# Antibody mutations at the interface with SdhE

The target was the FAD assembly factor SdhE from Ichthyocystis.

Target sequence: MIEDDLRRLRWRCRRGMLELDIVLSEFLDDHASSLTEQQVGFLLRFLEFPDPYIFNALFSGCFSSGDPEVDSIIAMIK

Starting antibody Fv, numbered sequentially along each chain: VH: QVQLEQSGAEVKKPGSSVKVSCKASGPDLDPPLNSWVRQAPGQGLEWMGRIHTNYGIANYAQKFQGRVTFTADKSTATSYMELRSLKSEDTAVYYCARTEELDKVLEIAVWGLGTTVTVSS VL: DIVMTQSPLSLPVIPGEPASISCRSSQSLLRSSGKNYLDWYLQKPGQSPQLLIYLASKRFSGVPDRFSGSGSGTDFTLTISRVEAEDVGVYYCLQSYRLLPPTFGGGTKLEIK

Predicted starting complex, target first:
Amino acid sequence: MIEDDLRRLRWRCRRGMLELDIVLSEFLDDHASSLTEQQVGFLLRFLEFPDPYIFNALFSGCFSSGDPEVDSIIAMIK
Amino acid sequence: QVQLEQSGAEVKKPGSSVKVSCKASGPDLDPPLNSWVRQAPGQGLEWMGRIHTNYGIANYAQKFQGRVTFTADKSTATSYMELRSLKSEDTAVYYCARTEELDKVLEIAVWGLGTTVTVSS
Amino acid sequence: DIVMTQSPLSLPVIPGEPASISCRSSQSLLRSSGKNYLDWYLQKPGQSPQLLIYLASKRFSGVPDRFSGSGSGTDFTLTISRVEAEDVGVYYCLQSYRLLPPTFGGGTKLEIK
């Protein structure tokens, strides 16, 4: 259940864009064992966006997705 | 090996702006991340921000937010830093620097030679 | 922002002797992967900075093995086992733990006596 979601999450974090692959892989190494099922879900929704959107969200200082739950995950990655 | 060529020295008056260029050349330009770092005379290094040169997405240190703009021209592999409303305190050497992937992390590894900007009346 | 504090500010050395430079961060730079996000740069007189050490202890390509980095968490050391005349310049640490912003230490000037 959460293990399947974590495996899917690691797959979705492999974007083929080197800078995203590095940042997202490191985030999962730090946090995967402590993420709640809700947080995994928020992160999976975030990862459905295209790579330019995800890069802007993670590397900009003033980004908001308009969804506070997704924004909380973005802040954890930063 | 990637090399960074910066535009030449500039002398500017207070209140004006300056635009420094940084052209990347070499076989591998991935990831396409450039940083800008400045150094006032006799002072340390100060990170100004970065730009993703493929998407044109820039991040600025809070101190420079609103005064600096980074742009990029992917077709020429050139990035630009424009600093507006210049003050004497902006007199510095301005470096562009390139990020490389080293052991699965992003590191600022390649530096341009710097561009001296002098702001004086 | 993470504050990086270097000591000493100036370090006069005799060629052939060892040197050590300290860098301390206001918070831990260690991630659960075991990586310490601390880099060392050298700026020789009249030159741009050059990367020496990344991930606290890994030498960048072309850097002589007399340079070594150590430490973890908040306390880091750059060691030069036998200083050569070409090693003069200002040494900076940089934390890359935060994407926005990374921050430099204030610098340590290495001088030949």

All structures and binding outcomes described here were predicted by a model, not measured.

## The heavy-chain loops and CDR-L1

The first mutant was heavy-chain Tyr55Arg + light-chain Tyr37His. Tyr55, in CDR-H2, lay against target Met17 and Pro52, while Tyr37, in CDR-L1, hydrogen-bonded to target Glu26. Computed binding went down relative to the starting design. The mutant could not be placed reliably on the target. Arginine may have suited a nonpolar patch poorly, but either mutation could have been responsible.

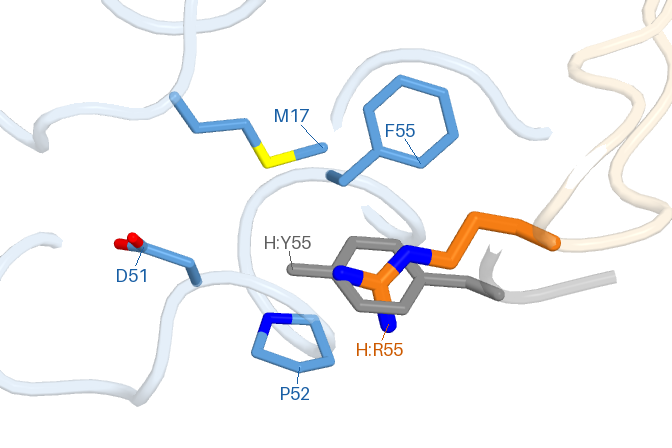
Heavy-chain Tyr55Arg near target Met17, Asp51, Pro52 and Phe55, with the old side chain gray, the new one orange and target residues blue. Here and below, any dashes link polar atoms that lie close in one sampled model; the discussion ignores those that don't recur across predictions.

Heavy-chain His52Tyr changed a CDR-H2 residue that touched target Met17 and Phe55 and hydrogen-bonded to target Glu19. The calculation strongly disfavored it, and the binding geometry became uncertain. Tyrosine can also donate a hydrogen bond, but its longer side chain probably did not fit the space beside the glutamate.

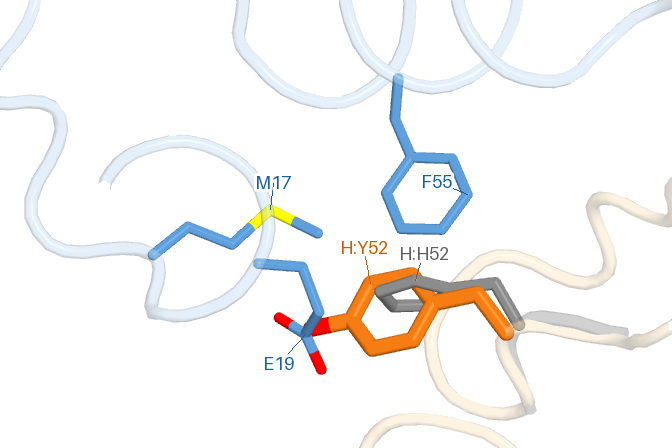
Heavy-chain His52Tyr with target Met17, Glu19 and Phe55.

In CDR-H1, heavy-chain Pro32Tyr + Leu33Gln replaced a proline that grazed target Glu19 and a leucine resting on target Phe55. The pair was predicted to weaken binding. No dependable complex emerged, though losing proline's backbone constraint or putting an amide against an aromatic ring could each have been costly.

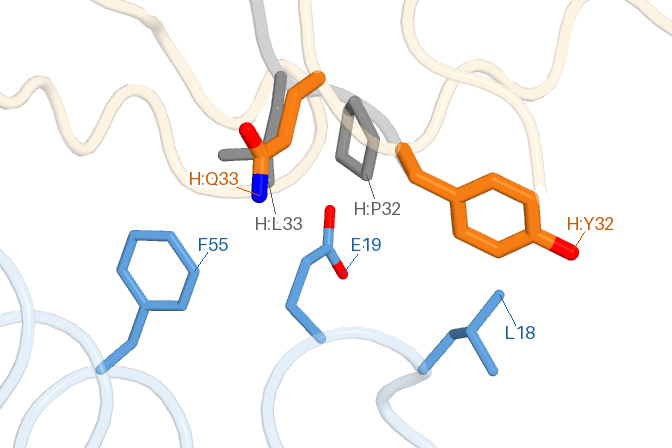
Heavy-chain Pro32Tyr + Leu33Gln with target Leu18, Glu19 and Phe55.

Next came heavy-chain Val105Asp + light-chain Arg31Asn. Val105, in CDR-H3, only brushed target Ile22, whereas Arg31, in CDR-L1, lay along target Glu26 and formed a salt bridge with target Asp30. Computed binding fell sharply, leaving the starting design ahead. The mutant's placement was unreliable. Removing a positive charge and adding a negative one plausibly both worked against binding to this acidic helix.

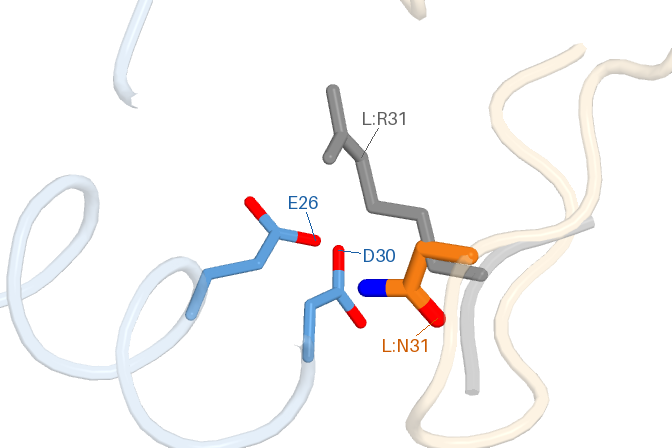
Light-chain Arg31Asn, overlaid on the earlier design's pose, with target Glu26 and Asp30.

## CDR-L3, CDR-H2 and the surface around target Phe55 and Phe59

Light-chain Leu100Arg altered a CDR-L3 residue in marginal contact with target Phe59, Ser60 and Gly61. The calculation favored it, making this the best design so far. Arg100 merely grazed target Lys78, and heavy-chain Pro31 and Leu33 lost contact with target Leu18 and Phe55, respectively. These contacts did not explain the gain.

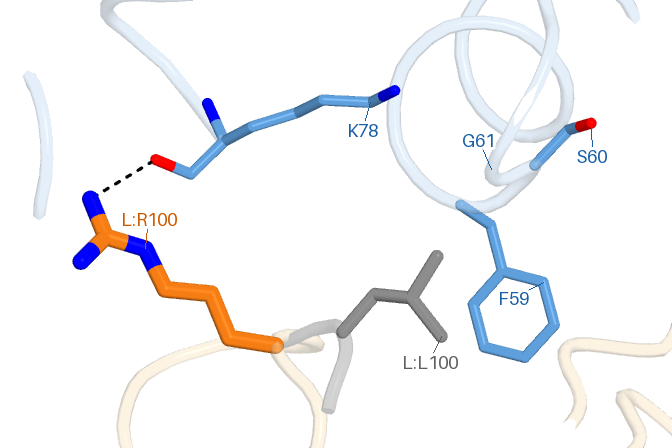
Light-chain Leu100Arg with target Phe59, Ser60, Gly61 and Lys78.

On that background, heavy-chain Ile57Leu reshaped a CDR-H2 side chain that sat against target Asn56 and Phe59. Computed binding went down, and isoleucine stayed. The leucine had shifted to target Pro52 and Phe55. Both residues are hydrophobic and equal in size, so their different branching presumably mattered in this setting.

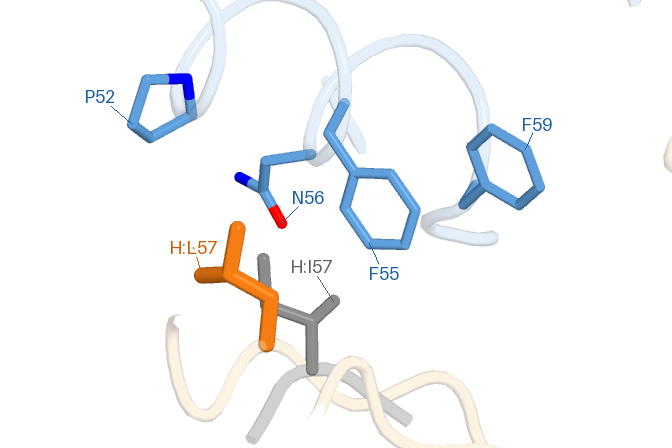
Heavy-chain Ile57Leu with target Pro52, Phe55, Asn56 and Phe59.

Another mutant combined heavy-chain His52Asn + Ile57Leu with light-chain Tyr37Asn. His52 had contacted target Met17 and Phe55 and hydrogen-bonded to Glu19, Ile57 had touched target Asn56 and Phe59, and Tyr37 had hydrogen-bonded to target Glu26. This combination was predicted to strengthen binding, and all three mutations were carried forward.

Asn52 kept the bond to target Glu19, Leu57 covered target Met17, Pro52 and Phe55, and Asn37 made no lasting contact. Heavy-chain Asp30 also no longer sat near the like charge of target Glu19. The smaller Asn52 may have made room for leucine, although neither asparagine was tested alone. A mutation disfavored by itself could thus belong to a favored combination.

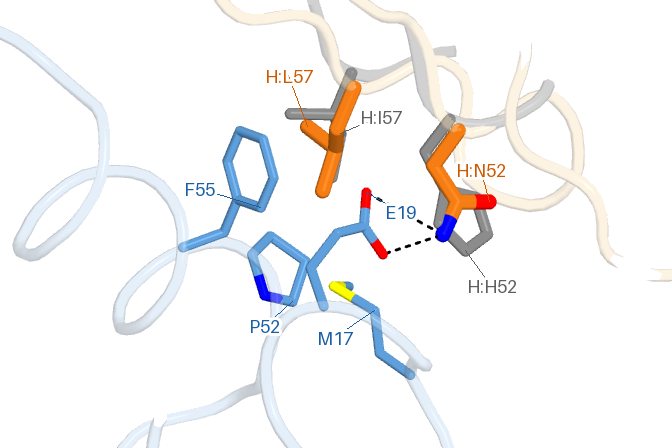
Heavy-chain His52Asn + Ile57Leu with target Met17, Glu19, Pro52 and Phe55, the old binder overlaid on the new pose.

In heavy-chain Val105Ser + light-chain Arg98Ile, the valine had skimmed target Ile22 and Glu26, and the CDR-L3 arginine had hydrogen-bonded to the backbone of target Met76 and Ile77. Computed binding went up, and both mutations joined the best design so far. Ser105 had no steady partner, while Ile98 settled against target Glu19, Ile22, Val23 and Phe59. Covering this largely nonpolar surface may have outweighed the lost hydrogen bonds, though the serine could also have contributed.

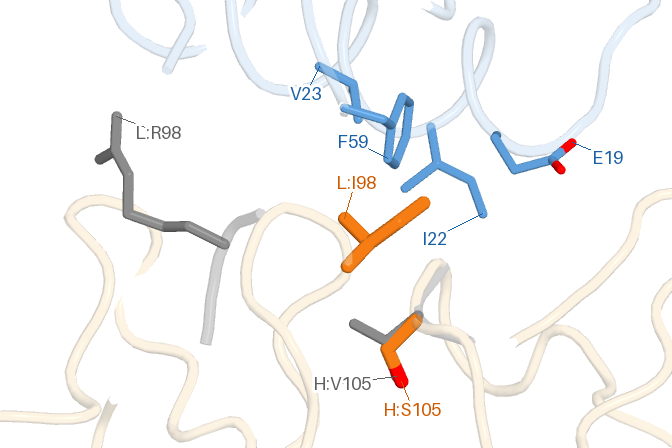
Light-chain Arg98Ile + heavy-chain Val105Ser with target Glu19, Ile22, Val23 and Phe59, the old binder overlaid on the new pose.

Heavy-chain Pro31Trp + Leu57Phe put aromatic rings in place of a proline touching target Leu18 and the leucine over target Met17, Pro52 and Phe55. The mutant was disfavored by the calculation and set aside. The larger side chains reached only the same partners, and heavy-chain Glu101 lost contact with target Leu18. The bulk may have disturbed packing more than a new salt bridge, from light-chain Lys35 to target Glu26, could offset.

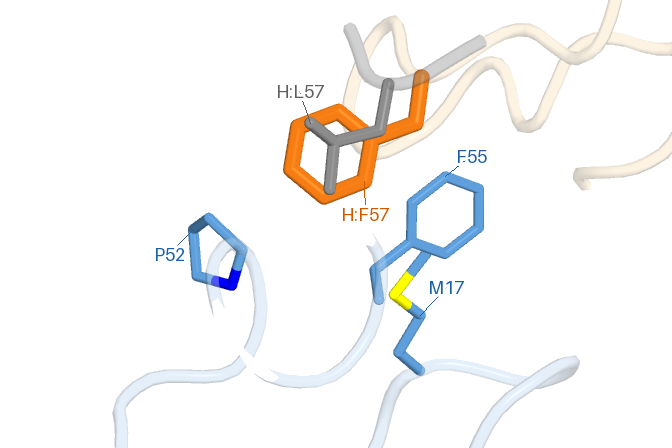
Heavy-chain Leu57Phe with target Met17, Pro52 and Phe55.

## The loops facing target Ile22, Val23 and Asp30

Light-chain Ser32Asp + Leu99Trp changed a CDR-L1 serine hydrogen-bonded to target Asp30 and a CDR-L3 leucine nestled among target Val23, Leu58, Phe59 and Lys78. Computed binding dropped steeply. Asp32 gained a hydrogen bond to target His31 but brought its negative charge close to target Asp30. Trp99 reached target Ile77 and lost Phe59. Charge repulsion and a poorly fitting ring were both plausible causes.

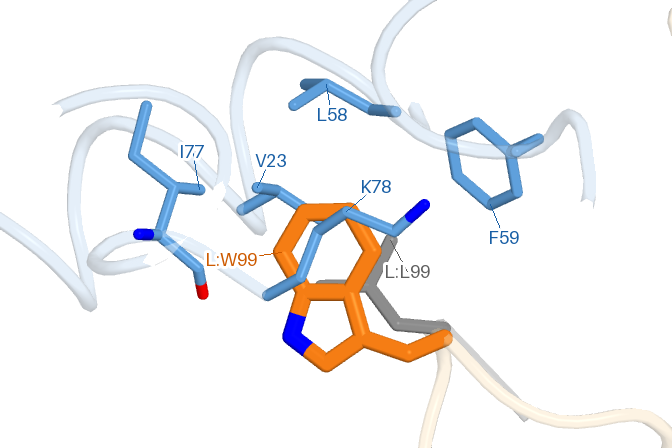
Light-chain Leu99Trp with target Val23, Leu58, Phe59, Ile77 and Lys78.

Light-chain Leu99Trp was also paired with heavy-chain Leu106Phe, which replaced a CDR-H3 leucine lying on target Leu18 and Ile22. This mutant was predicted to weaken binding greatly, and the model could not settle on a complex. The shared tryptophan was suspect in both mutants, but it was never tested on its own.

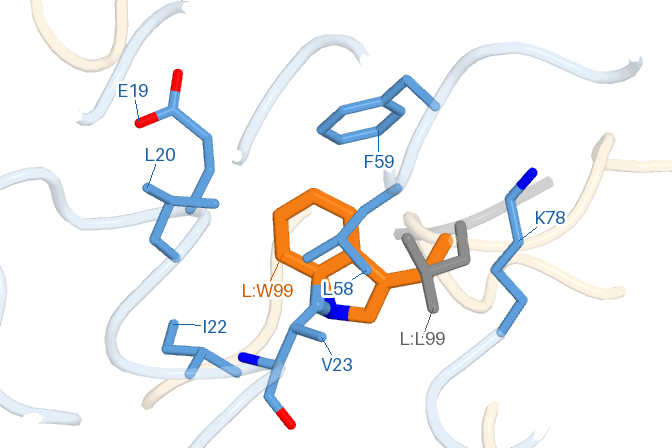
Light-chain Leu99Trp with surrounding target residues, including Ile22, Val23, Leu58 and Phe59.

Light-chain Ser32Ala removed the hydroxyl from the serine that bonded to target Asp30. Computed binding was essentially unchanged, and serine was retained. Alanine made only faint contact with the aspartate. The hydrogen bond apparently added little, as often happens when water can supply an equivalent one.

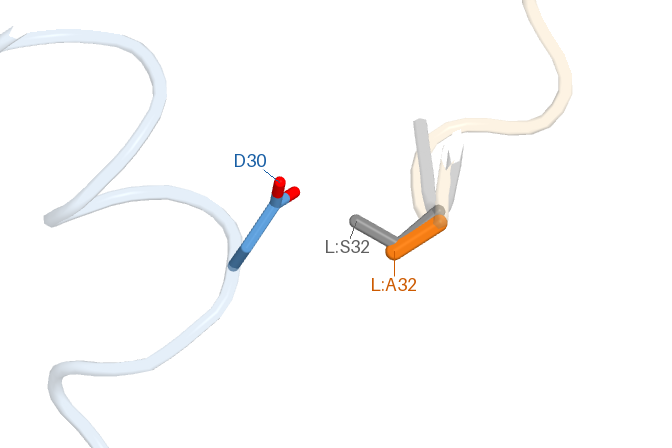
Light-chain Ser32Ala with target Asp30.

## CDR-H2 and the CDR3 loops

Heavy-chain Leu57Asn placed an amide where leucine had covered target Met17, Pro52 and Phe55. The calculation disfavored it by a wide margin. Asn57 still touched target Met17 and Phe55 and gained a hydrogen bond to Glu19, but it lost Pro52. Since asparagine is close to leucine in shape, its polarity was the likely problem: a new hydrogen bond seemed poor compensation for hydrophobic packing.

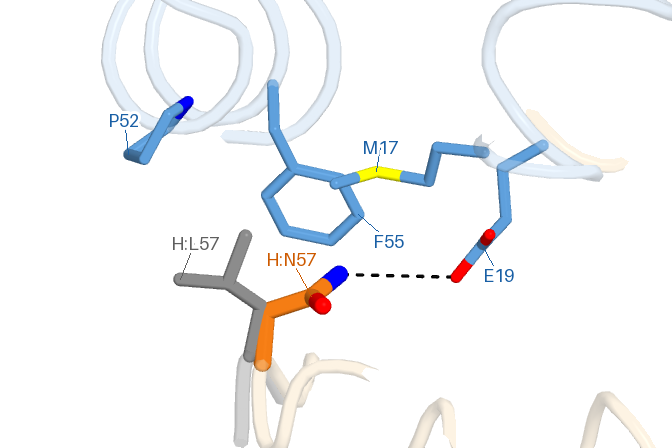
Heavy-chain Leu57Asn with target Met17, Glu19, Pro52 and Phe55.

Light-chain Ile98Ser shortened the side chain lying against target Glu19, Ile22, Val23 and Phe59. Computed binding went down. Serine came only just within reach of target Val23 and Glu26, probably leaving nonpolar surface uncovered. This single mutation supported a contribution from isoleucine itself in that design.

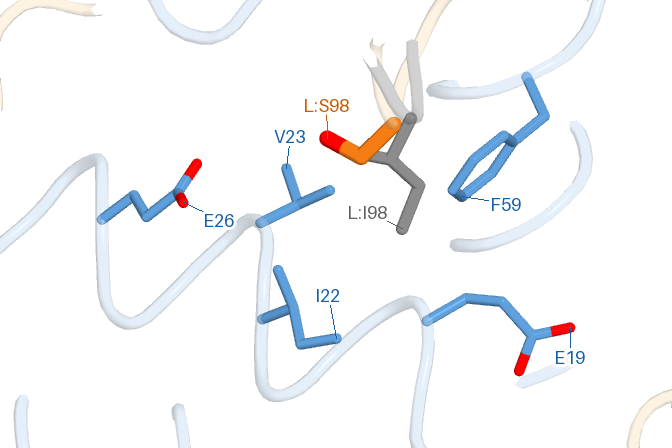
Light-chain Ile98Ser with target Glu19, Ile22, Val23, Glu26 and Phe59.

Heavy-chain Tyr55Asn removed the ring resting on target Met17. It was predicted to weaken binding. Asparagine hardly reached the methionine, and heavy-chain Leu33, Asn52 and Glu101 lost packing against target Leu18, Glu19 and Ile22, respectively. The ring may have both covered the methionine and steadied the neighboring loops.

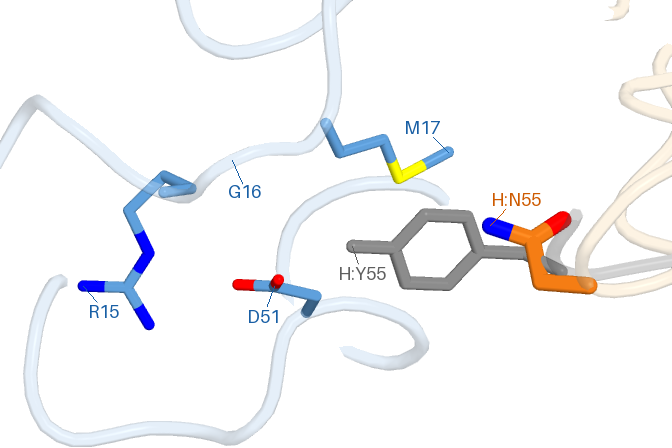
Heavy-chain Tyr55Asn with target Arg15, Gly16, Met17 and Asp51.

Heavy-chain Leu57Ile + light-chain Ile98Arg restored two starting residues, replacing the leucine near target Met17 and Phe55 and the isoleucine near target Ile22 and Val23. Computed binding fell far below that of the best design so far. Ile57 kept the leucine's partners. Arg98 left the nonpolar patch, forming a salt bridge with target Asp30 and a hydrogen bond to the backbone of target Ile77. That lost packing was a likely cause, although the two mutations were not separated.

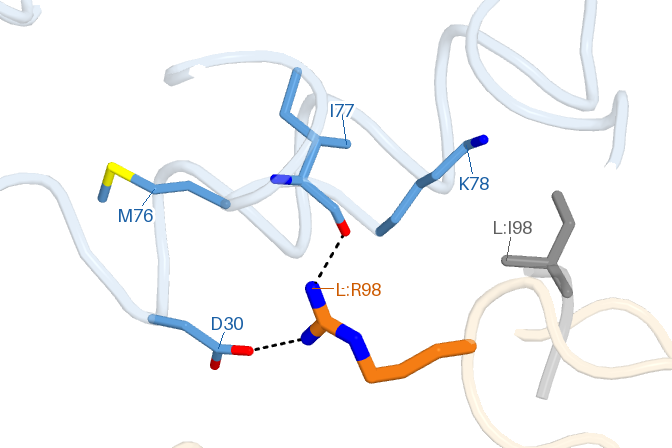
Light-chain Ile98Arg with target Asp30, Met76, Ile77 and Lys78, the old binder overlaid on the new pose.

Heavy-chain Glu107Ile + light-chain Pro101Ser changed residues in CDR-H3 and CDR-L3 that had no persistent contact with the target. The calculation favored the pair, and both were kept.

Neither new side chain made steady contact either. Instead, heavy-chain Asn59 gained a hydrogen bond to the backbone of target Phe59, heavy-chain Lys104 bonded to target Ser25, and light-chain Arg31 returned to target Glu26. Meanwhile, light-chain Ile98 lost contact with target Glu19, Ile22 and Val23. The effect was presumably indirect, through altered loop shape or the removal of a negative charge near an acidic target.

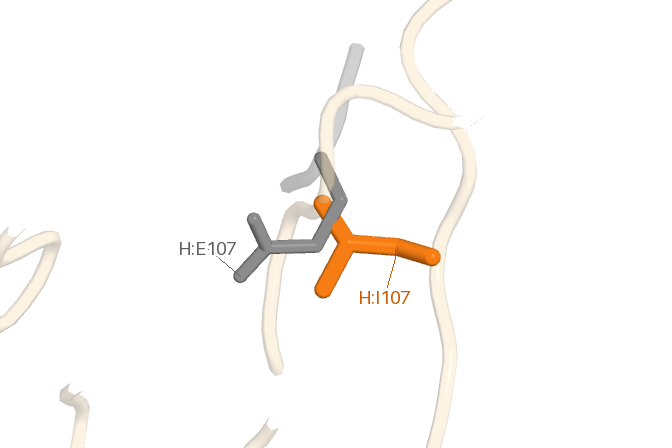
Heavy-chain Glu107Ile, with no target residue close enough to be drawn.

## What SdhE wants from a binder

That mutant was the best design overall, with a confidently modelled interface and computed binding far above the starting design's. It carried heavy-chain His52Asn + Ile57Leu + Val105Ser + Glu107Ile and light-chain Tyr37Asn + Arg98Ile + Leu100Arg + Pro101Ser.

Final sequence: VH: QVQLEQSGAEVKKPGSSVKVSCKASGPDLDPPLNSWVRQAPGQGLEWMGRINTNYGLANYAQKFQGRVTFTADKSTATSYMELRSLKSEDTAVYYCARTEELDKSLIIAVWGLGTTVTVSS VL: DIVMTQSPLSLPVIPGEPASISCRSSQSLLRSSGKNNLDWYLQKPGQSPQLLIYLASKRFSGVPDRFSGSGSGTDFTLTISRVEAEDVGVYYCLQSYILRSPTFGGGTKLEIK

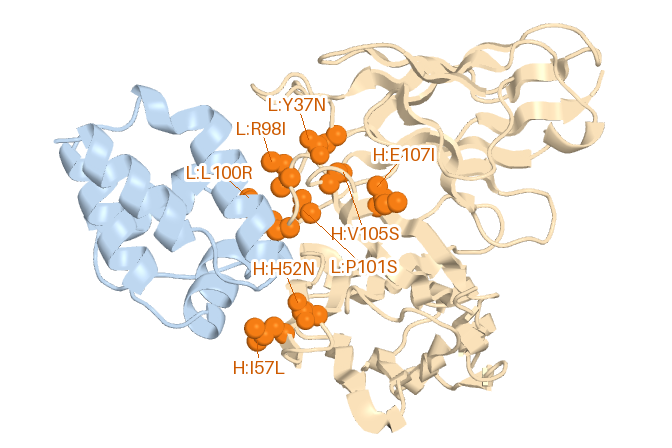
The final complex, with the target pale blue, the binder pale orange and side chains that differ from the start as orange spheres.

The predictions favored moderately sized hydrophobic side chains over the target's nonpolar surface. Heavy-chain Leu57 covered target Met17, Pro52 and Phe55, with heavy-chain Tyr55 adding a ring against the methionine. Heavy-chain Leu33 and Leu106 met target Leu18, and light-chain Leu99 lay on target Ile22, Val23 and Phe59. Isoleucine was preferred to serine at light-chain 98, although most of its contacts did not persist in the final model.

For polar partners, the predictions favored compact hydrogen-bond donors and positive charges. Heavy-chain Asn52 bonded to target Glu19, and heavy-chain Asn59 to the backbone of target Phe59. Light-chain Arg31 and Lys35 and heavy-chain Lys104 formed salt bridges with the acidic stretch of target Glu26, Asp29 and Asp30. Light-chain 32 accepted serine or alanine about equally.

The clearest changes to avoid, by the calculation, were tyrosine at heavy-chain 52 and small polar residues at heavy-chain 55 and 57 or light-chain 98. Mutants that swapped interface leucines for aromatic residues, or added aspartate near the acidic helix, were also disfavored, though that evidence came only from combined mutations.